Designing a nanobody against a lipooligosaccharide biosynthesis protein

The target was a lipooligosaccharide biosynthesis protein from Actinobacillus pleuropneumoniae, possibly a single domain of it.

Target sequence: MQSMELRNYVISLKNNSQRRNHMMSEFAKQHIPFVFFDAITPDLIERKAKEFGIDITTSPLIKGEIACALSHIALWRLAQEQGLDYIAIFEGDIYLGENA

Starting nanobody: QVQLVESGGGSVQAGGSLRLSCVASGDTSSIYNVGWFRQAPGKEREGVAALSTREDLTYYADSVKGRFTVSLDNAKNTVYLQMNSLKPEDTALYYCAASLSQIYAYTPAEYWDYWGQGTQVTVSA

Structure prediction before any mutation:
Amino acid sequence: MQSMELRNYVISLKNNSQRRNHMMSEFAKQHIPFVFFDAITPDLIERKAKEFGIDITTSPLIKGEIACALSHIALWRLAQEQGLDYIAIFEGDIYLGENA
Amino acid sequence: QVQLVESGGGSVQAGGSLRLSCVASGDTSSIYNVGWFRQAPGKEREGVAALSTREDLTYYADSVKGRFTVSLDNAKNTVYLQMNSLKPEDTALYYCAASLSQIYAYTPAEYWDYWGQGTQVTVSA
Repeated sequence: MQSMELRNYVISLKNNSQRRNHMMSEFAKQHIPFVFFDAITPDLIERKAKEFGIDITTSPLIKGEIACALSHIALWRLAQEQGLDYIAIFEGDIYLGENA
Repeated sequence: QVQLVESGGGSVQAGGSLRLSCVASGDTSSIYNVGWFRQAPGKEREGVAALSTREDLTYYADSVKGRFTVSLDNAKNTVYLQMNSLKPEDTALYYCAASLSQIYAYTPAEYWDYWGQGTQVTVSA
């Protein structure tokens, strides 16, 4: 069942208004509704992993990869909490062929 | 719970300027986005300009960039649309809109919760 309630989340750095405006403009051109999710940054990975009950001490991933994974996990936890059976997740830097 | 009242519409010759105002009242602290749509006869309502009350985000349709400026005066709960270098194709009924949702959907009209009655802008050649 396709719903107008499709929830599109864009993982984006909280303080990067230039990139956020670019993402907003691109989605607006295509009439795609979305919500920003403040990306978990590498300096927060230990705290967020502990909050989520995830052991990252043996992970083969570098801190940036762990932060990205934690951002995705946070969104799925949010979807479960809100009873959503579906969300779409986009990374802010994926749609920029050239990093602005 | 939110009322929006537009003013400032009228008739102007091409190249002229108008400033639209939209005063918000009621539960205005819940507003996340404010903006302007327009609808010309026989056309669909289209997003013109919008801004977030919470982040430094501003949207303009390509057709109005560089000519229109949207701004917000929080002290007066008023959003403005300054329209410069007006063209006949800007002729439309202009609507103020407000969204209570943190969803950024500046162009699809169905994501806006409150609407004004509209103010007519007519630009003659």

Numbering is sequential along each chain and follows no antibody scheme. The target site comprised a helical face from Ser17 to Lys29 and two stretches of loop and strand, Met4 to Tyr9 and His31 to Phe36.

All structures and outcomes here were predicted by computer, and none was measured in an experiment. Each variant was made from the working design, meaning the best so far, and compared with it. The first working design was the starting nanobody, which could not be placed reliably on the target.

1. With Y106N in CDR3, the nanobody was expected to be a weaker binder. A large aromatic side chain became a small amide, but neither design had a dependable pose, so contacts could not explain the loss.

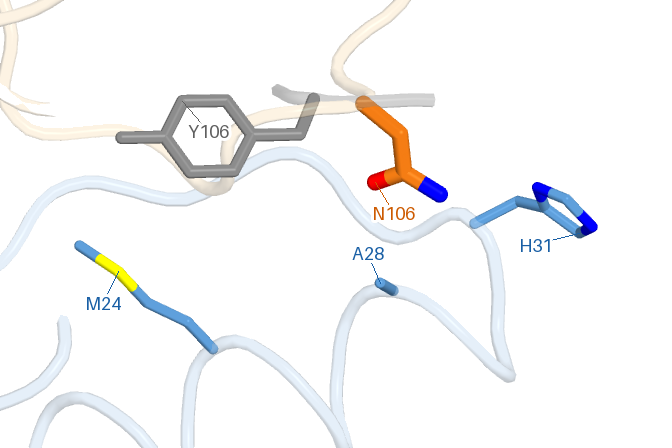
Y106N near target Met24, Ala28 and His31, with the old side chain gray, the new one orange and target residues blue. These views use one predicted model apiece and draw its polar contacts as dashes; the description keeps to bonds found in a majority of the models.

2. D56L and L57E in CDR2, with E110L in CDR3, were expected to give a weaker binder. Two acids became leucines and a leucine became an acid. The pose remained uncertain, and no single mutation could be blamed.

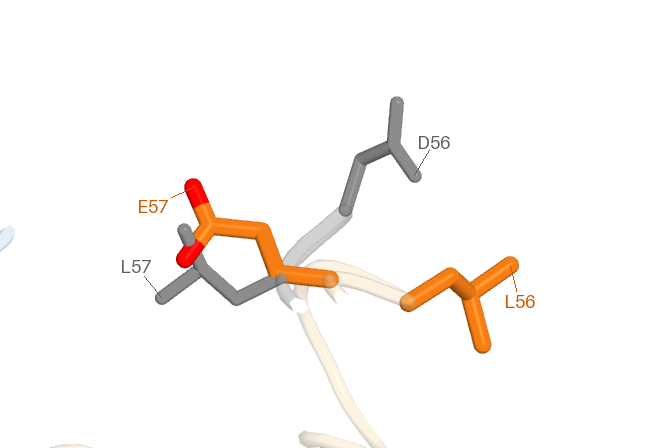
L57E and D56L, with the old binder laid onto the new pose.

3. The CDR3 variant P108Y was expected to bind more weakly. It exchanged a rigid proline for a bulky aromatic residue, with no reliable contacts to show why that hurt.

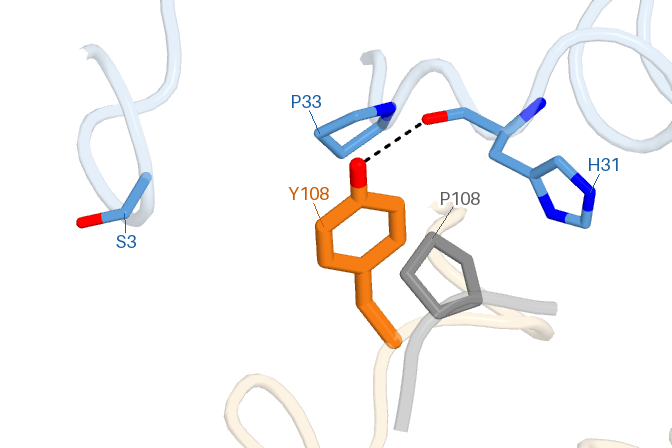
P108Y near target Ser3, His31 and Pro33.

4. For T107A in CDR3, the expectation was a weaker binder. Alanine lacks threonine's hydroxyl and branching, but without a settled pose the loss could not be traced to a contact.

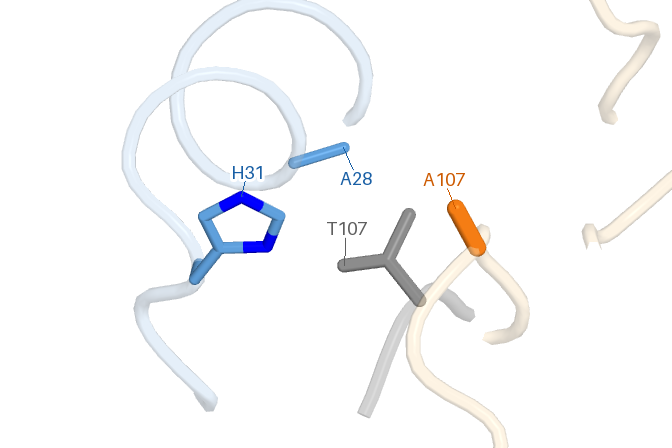
T107A near target Ala28 and His31.

5. P108L was expected to make a much stronger binder, and it was carried forward. A credible pose emerged, with binder Leu108 resting against target His31 and Pro33. Leucine probably offered these rings a well-sized nonpolar partner. Removing proline may also have freed the loop, but that alone seemed insufficient, since tyrosine had not helped.

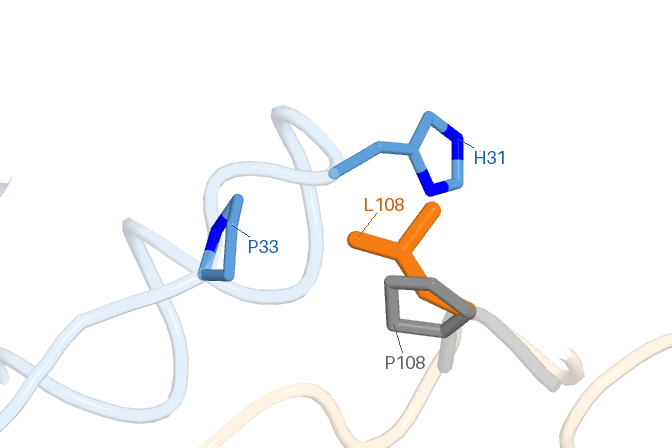
P108L beside target His31 and Pro33.

6. T107V was expected to yield a much weaker binder. Binder Thr107 had hydrogen-bonded to target His31 and the backbone of Ala28. Valine, nearly identical in shape, still touched both but formed neither bond, which suggested that the hydroxyl was what mattered.

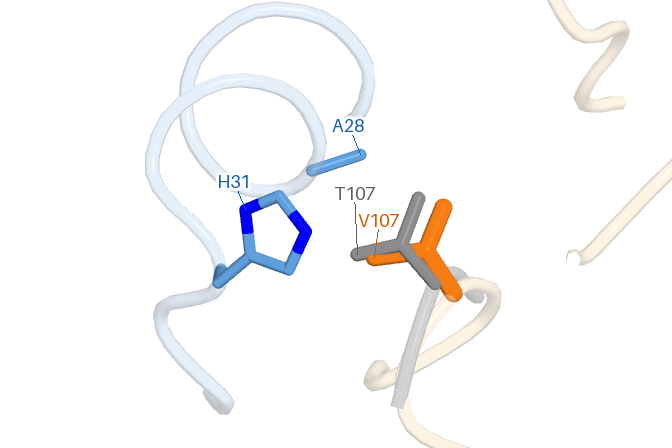
T107V beside target Ala28 and His31.

7. Combining L57F in CDR2 with Y104D and L108M in CDR3 was expected to produce a far weaker binder. Binder Leu57 had lain against target Arg20, Asn21 and Phe36, and binder Leu108 against target His31 and Pro33. Binder Tyr104 had met target Phe34 and Phe36. The variant had no reliable pose. An acid facing those phenylalanines was a plausible cause, though it was not tested alone.

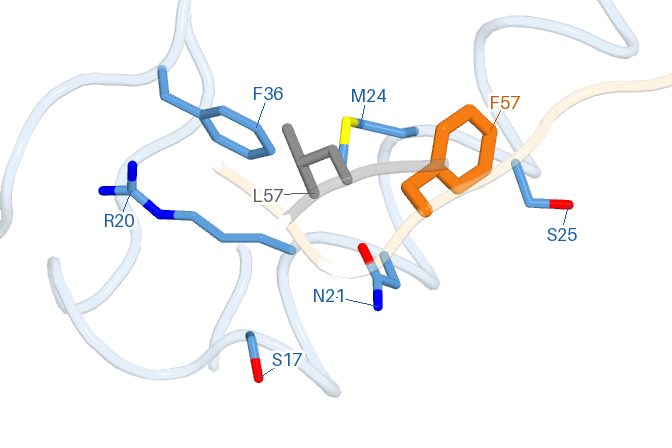
L57F among target Ser17, Arg20, Asn21, Met24, Ser25 and Phe36.

8. With Y59W in CDR2, binding was expected to stay about the same, and the mutation was not kept. Both rings contacted target Met24 and Ala28, so the larger one found no new partner. Binder Thr107 lost its hydrogen bond to the target's Ala28 backbone, hinting that this bond was dispensable.

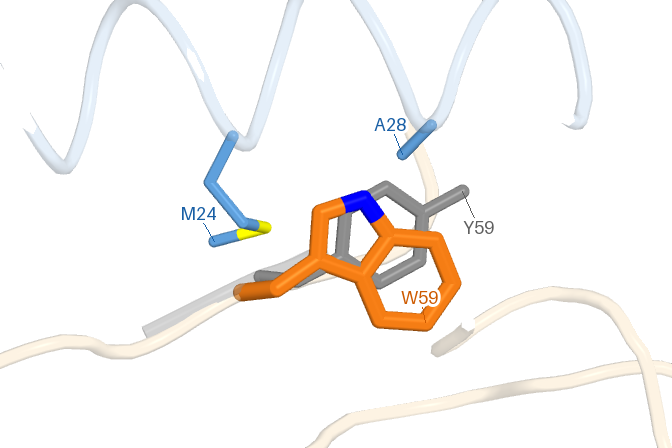
Y59W beside target Met24 and Ala28.

9. The variant carrying I103W, Y106Q and E110D, all in CDR3, was expected to be a stronger binder and became the working design. Binder Ile103 had touched target Leu6, Pro33 and Val35, whereas tryptophan spread across Leu6, Arg7, Asn8, Tyr9, Phe34 and Val35. Binder Gln106 kept tyrosine's contact with target Met24, and shortening binder Glu110 removed a glancing contact with target Met4. Elsewhere, binder Leu57 gained target Ser17 and Met24, binder Tyr104 also reached Met24, and binder Ala105 eased away from target Pro33. The broad indole ring may have driven the gain, but its share was not isolated.

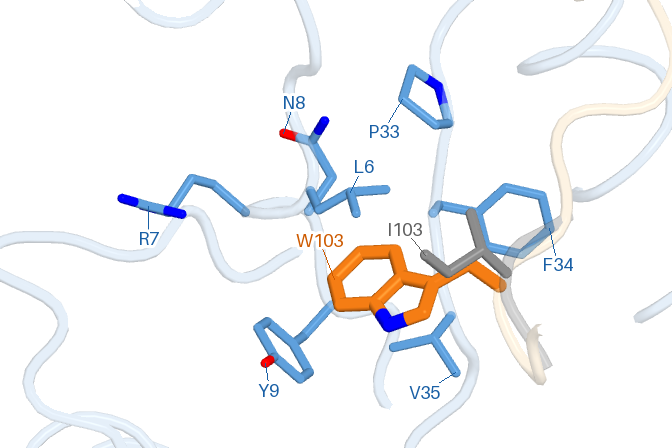
I103W among target Leu6 to Tyr9 and Pro33 to Val35.

10. L57V was expected to leave binding essentially unchanged and was not adopted. Valine retained target Arg20 and Met24 but gave up Ser17, Asn21 and Phe36. Binder Lys65 gained a hydrogen bond to target Ser25, while binder Glu55 came near the like-charged target Asp38. Either these changes balanced out or leucine's extra reach added little.

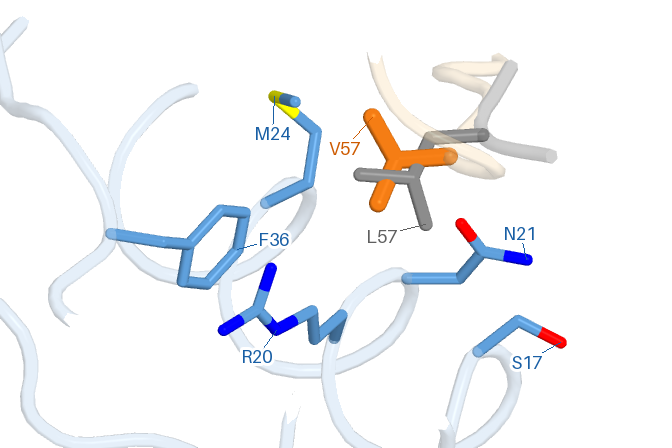
L57V among target Ser17, Arg20, Asn21, Met24 and Phe36.

11. The reversion L108P was expected to be a much weaker binder. Without leucine against target His31 and Pro33, the pose became uncertain again. Binder Trp103 and the other retained mutations apparently could not compensate.

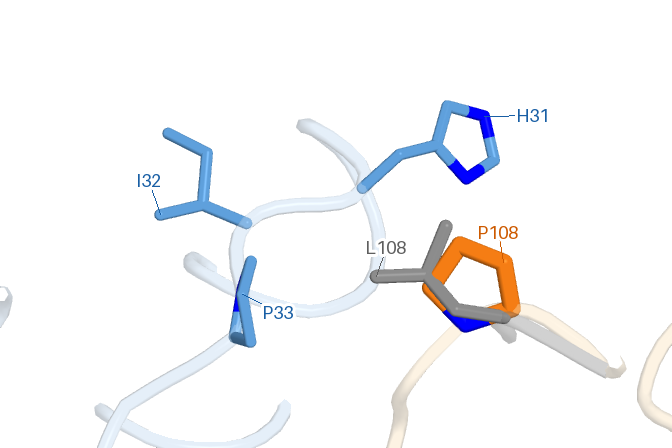
L108P, laid onto the earlier pose, near target His31, Ile32 and Pro33.

12. From E55W and D56T in CDR2 plus W103F in CDR3, a far weaker binder was expected. Binder Glu55 had formed a salt bridge with target Arg20, while binder Asp56 had only grazed target Ser17 and Asn21. Both charges were removed as the ring spanning the target's strands shrank. No dependable pose remained, and the effects could not be separated.

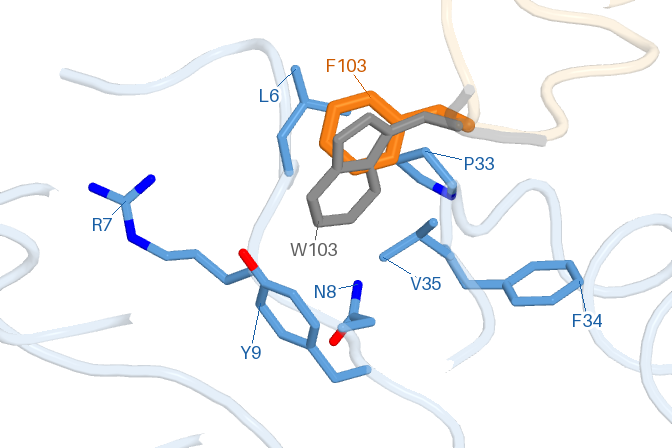
W103F, laid onto the earlier pose, among target Leu6 to Tyr9 and Pro33 to Val35.

13. W103D on its own was expected to make a much weaker binder. Aspartate formed a salt bridge with target Arg7, but of tryptophan's other partners it kept only Phe34. Binder Thr107 also lost its packing against target His31, as did binder Tyr111 against target Leu6. A charge pair seemed a poor substitute for broad nonpolar coverage.

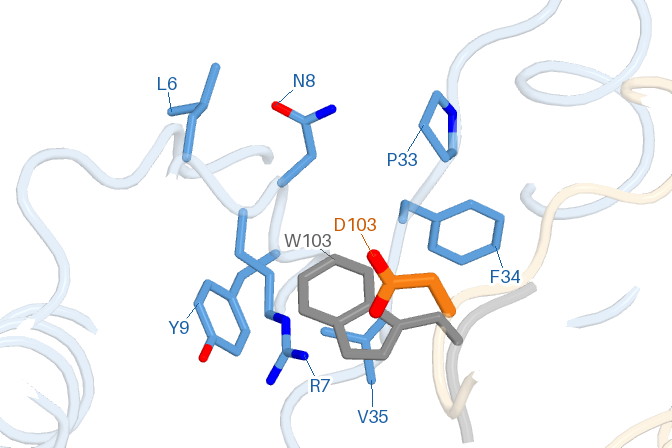
W103D among target Leu6 to Tyr9 and Pro33 to Val35.

14. Together, L57P and T58L in CDR2 and Y104D in CDR3 were expected to weaken binding greatly. Binder Leu57 had lain along the target helix, and the backbones of binder Thr58 and Tyr104 had hydrogen-bonded to target Asn21 and Phe34, respectively. The variant could not be placed reliably. Proline may have distorted CDR2, or aspartate may have been ill suited to its nonpolar surroundings.

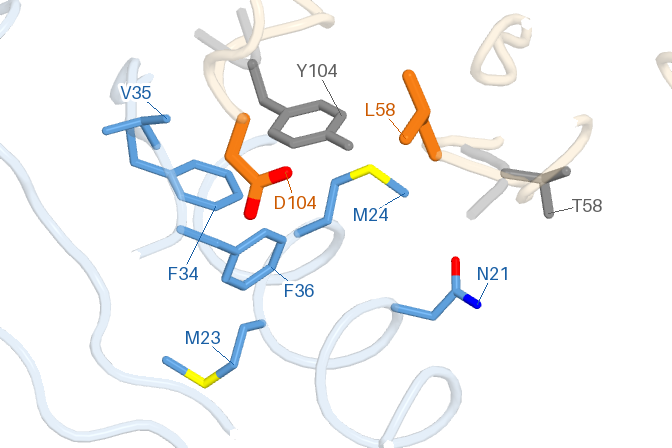
Y104D and T58L, laid onto the earlier pose, near target Asn21, Met24, Phe34 and Phe36.

15. With Y104M alone, a much weaker binder was expected. Binder Tyr104 had nestled against target Met24, Phe34 and Phe36 while pairing its backbone with that of Phe34. Methionine is hydrophobic and has the same backbone, yet the pose became uncertain, suggesting that this patch needed a flat aromatic ring.

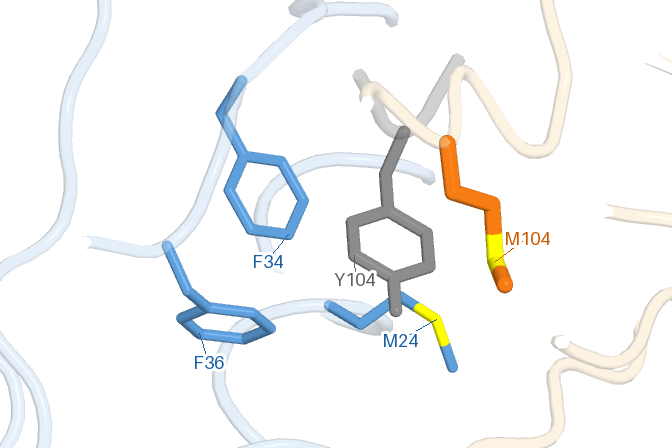
Y104M, laid onto the earlier pose, near target Met24, Phe34 and Phe36.

16. The CDR3 combination W103I, A105G and Q106Y was expected to be a weaker binder. Binder Ile103 retained only target Val35, binder Gly105 lost alanine's faint contact with target Pro33, and binder Tyr106 still met target Met24. The contacts that binder Leu57 and Tyr104 had gained in variant 9 also disappeared. This fitted a role for tryptophan, although the other mutations may have contributed.

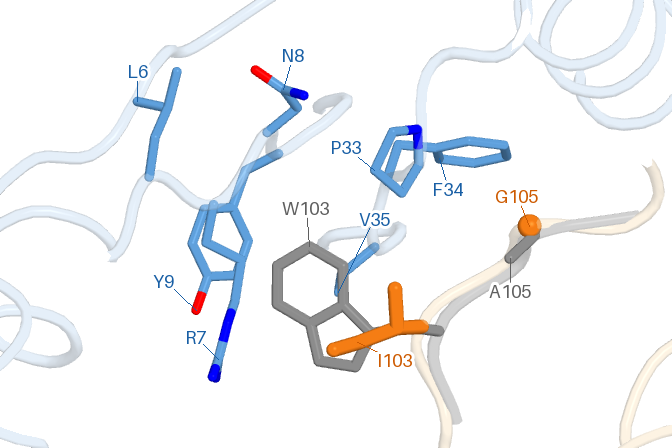
W103I and A105G among target Leu6 to Tyr9 and Pro33 to Val35.

17. Q102G in CDR3 was expected to give a far weaker binder. Binder Gln102 had leaned on target Val35, and with glycine no trustworthy pose was found. So modest a contact hardly explained the loss, and added loop flexibility may have played a part.

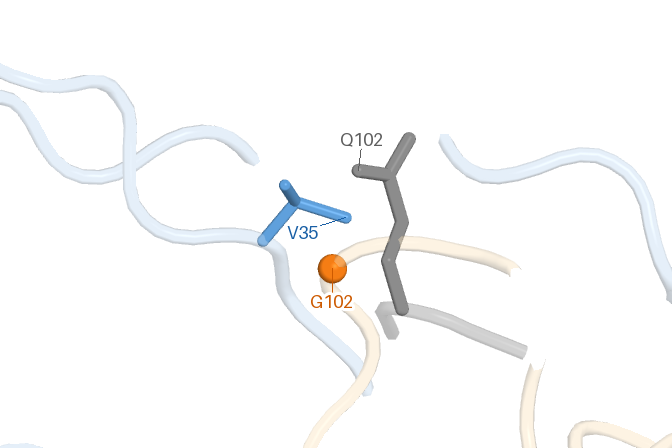
Q102G beside target Val35.

18. For E55H in CDR2 with A105Y and Y111I in CDR3, the expectation was a much weaker binder. The mutations removed the acid paired with target Arg20, added bulk beside target Pro33, and took away the ring that had covered target Met4, Leu6 and Pro33. The pose became unreliable, and any of the three could have been responsible.

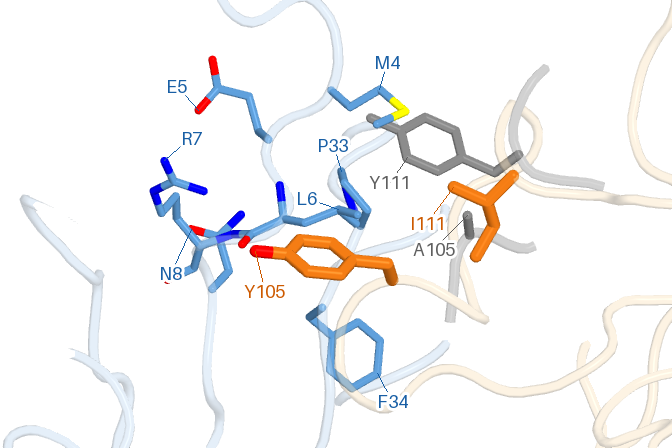
Y111I and A105Y, laid onto the earlier pose, near target Met4 to Asn8, Pro33 and Phe34.

19. W103G was expected to make a weaker binder. Glycine only brushed target Leu6, Phe34 and Val35, while binder Ala105 settled against target Pro33. This single mutation supported a contribution from the tryptophan side chain. The loss was smaller than with aspartate, so leaving the patch uncovered seemed less costly than placing an acid on it.

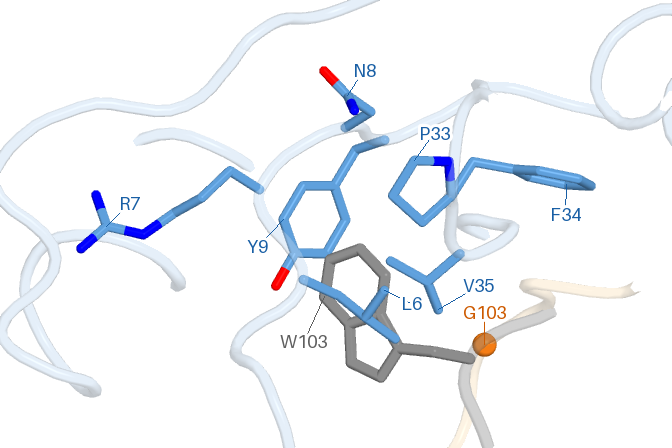
W103G among target Leu6 to Tyr9 and Pro33 to Val35.

The best design overall was variant 9, which differed from the start by I103W, Y106Q, P108L and E110D. It was expected to be a much stronger binder than the starting nanobody, although its interface was predicted with only moderate confidence.

Final sequence: QVQLVESGGGSVQAGGSLRLSCVASGDTSSIYNVGWFRQAPGKEREGVAALSTREDLTYYADSVKGRFTVSLDNAKNTVYLQMNSLKPEDTALYYCAASLSQWYAQTLADYWDYWGQGTQVTVSA

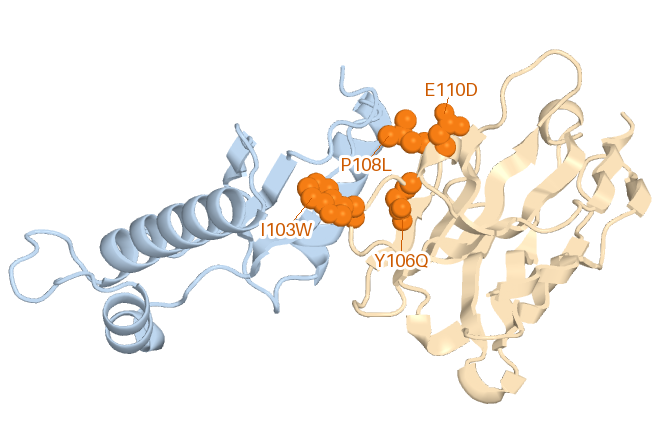
The final complex, with the target pale blue, the binder pale orange and the side chains that differ from the start as orange spheres.

For this target, the predictions favored an interface carried mainly by CDR3. They preferred leucine at binder position 108 against target His31 and Pro33, with the hydrogen-bonding hydroxyl of binder Thr107 beside it. They also favored broad aromatic side chains, with binder Trp103 spanning the target's strands and binder Tyr104 against target Met24, Phe34 and Phe36. In CDR2, the binder tolerated leucine or valine at 57 and tyrosine or tryptophan at 59 along the target helix. The salt bridge from binder Glu55 and the ring of binder Tyr111 looked worth keeping, though neither was tested alone. The binder residues to avoid, as predicted, were proline or tyrosine at 108, alanine or valine at 107, asparagine at 106, methionine at 104, aspartate at 103, and glycine at 102 or 103.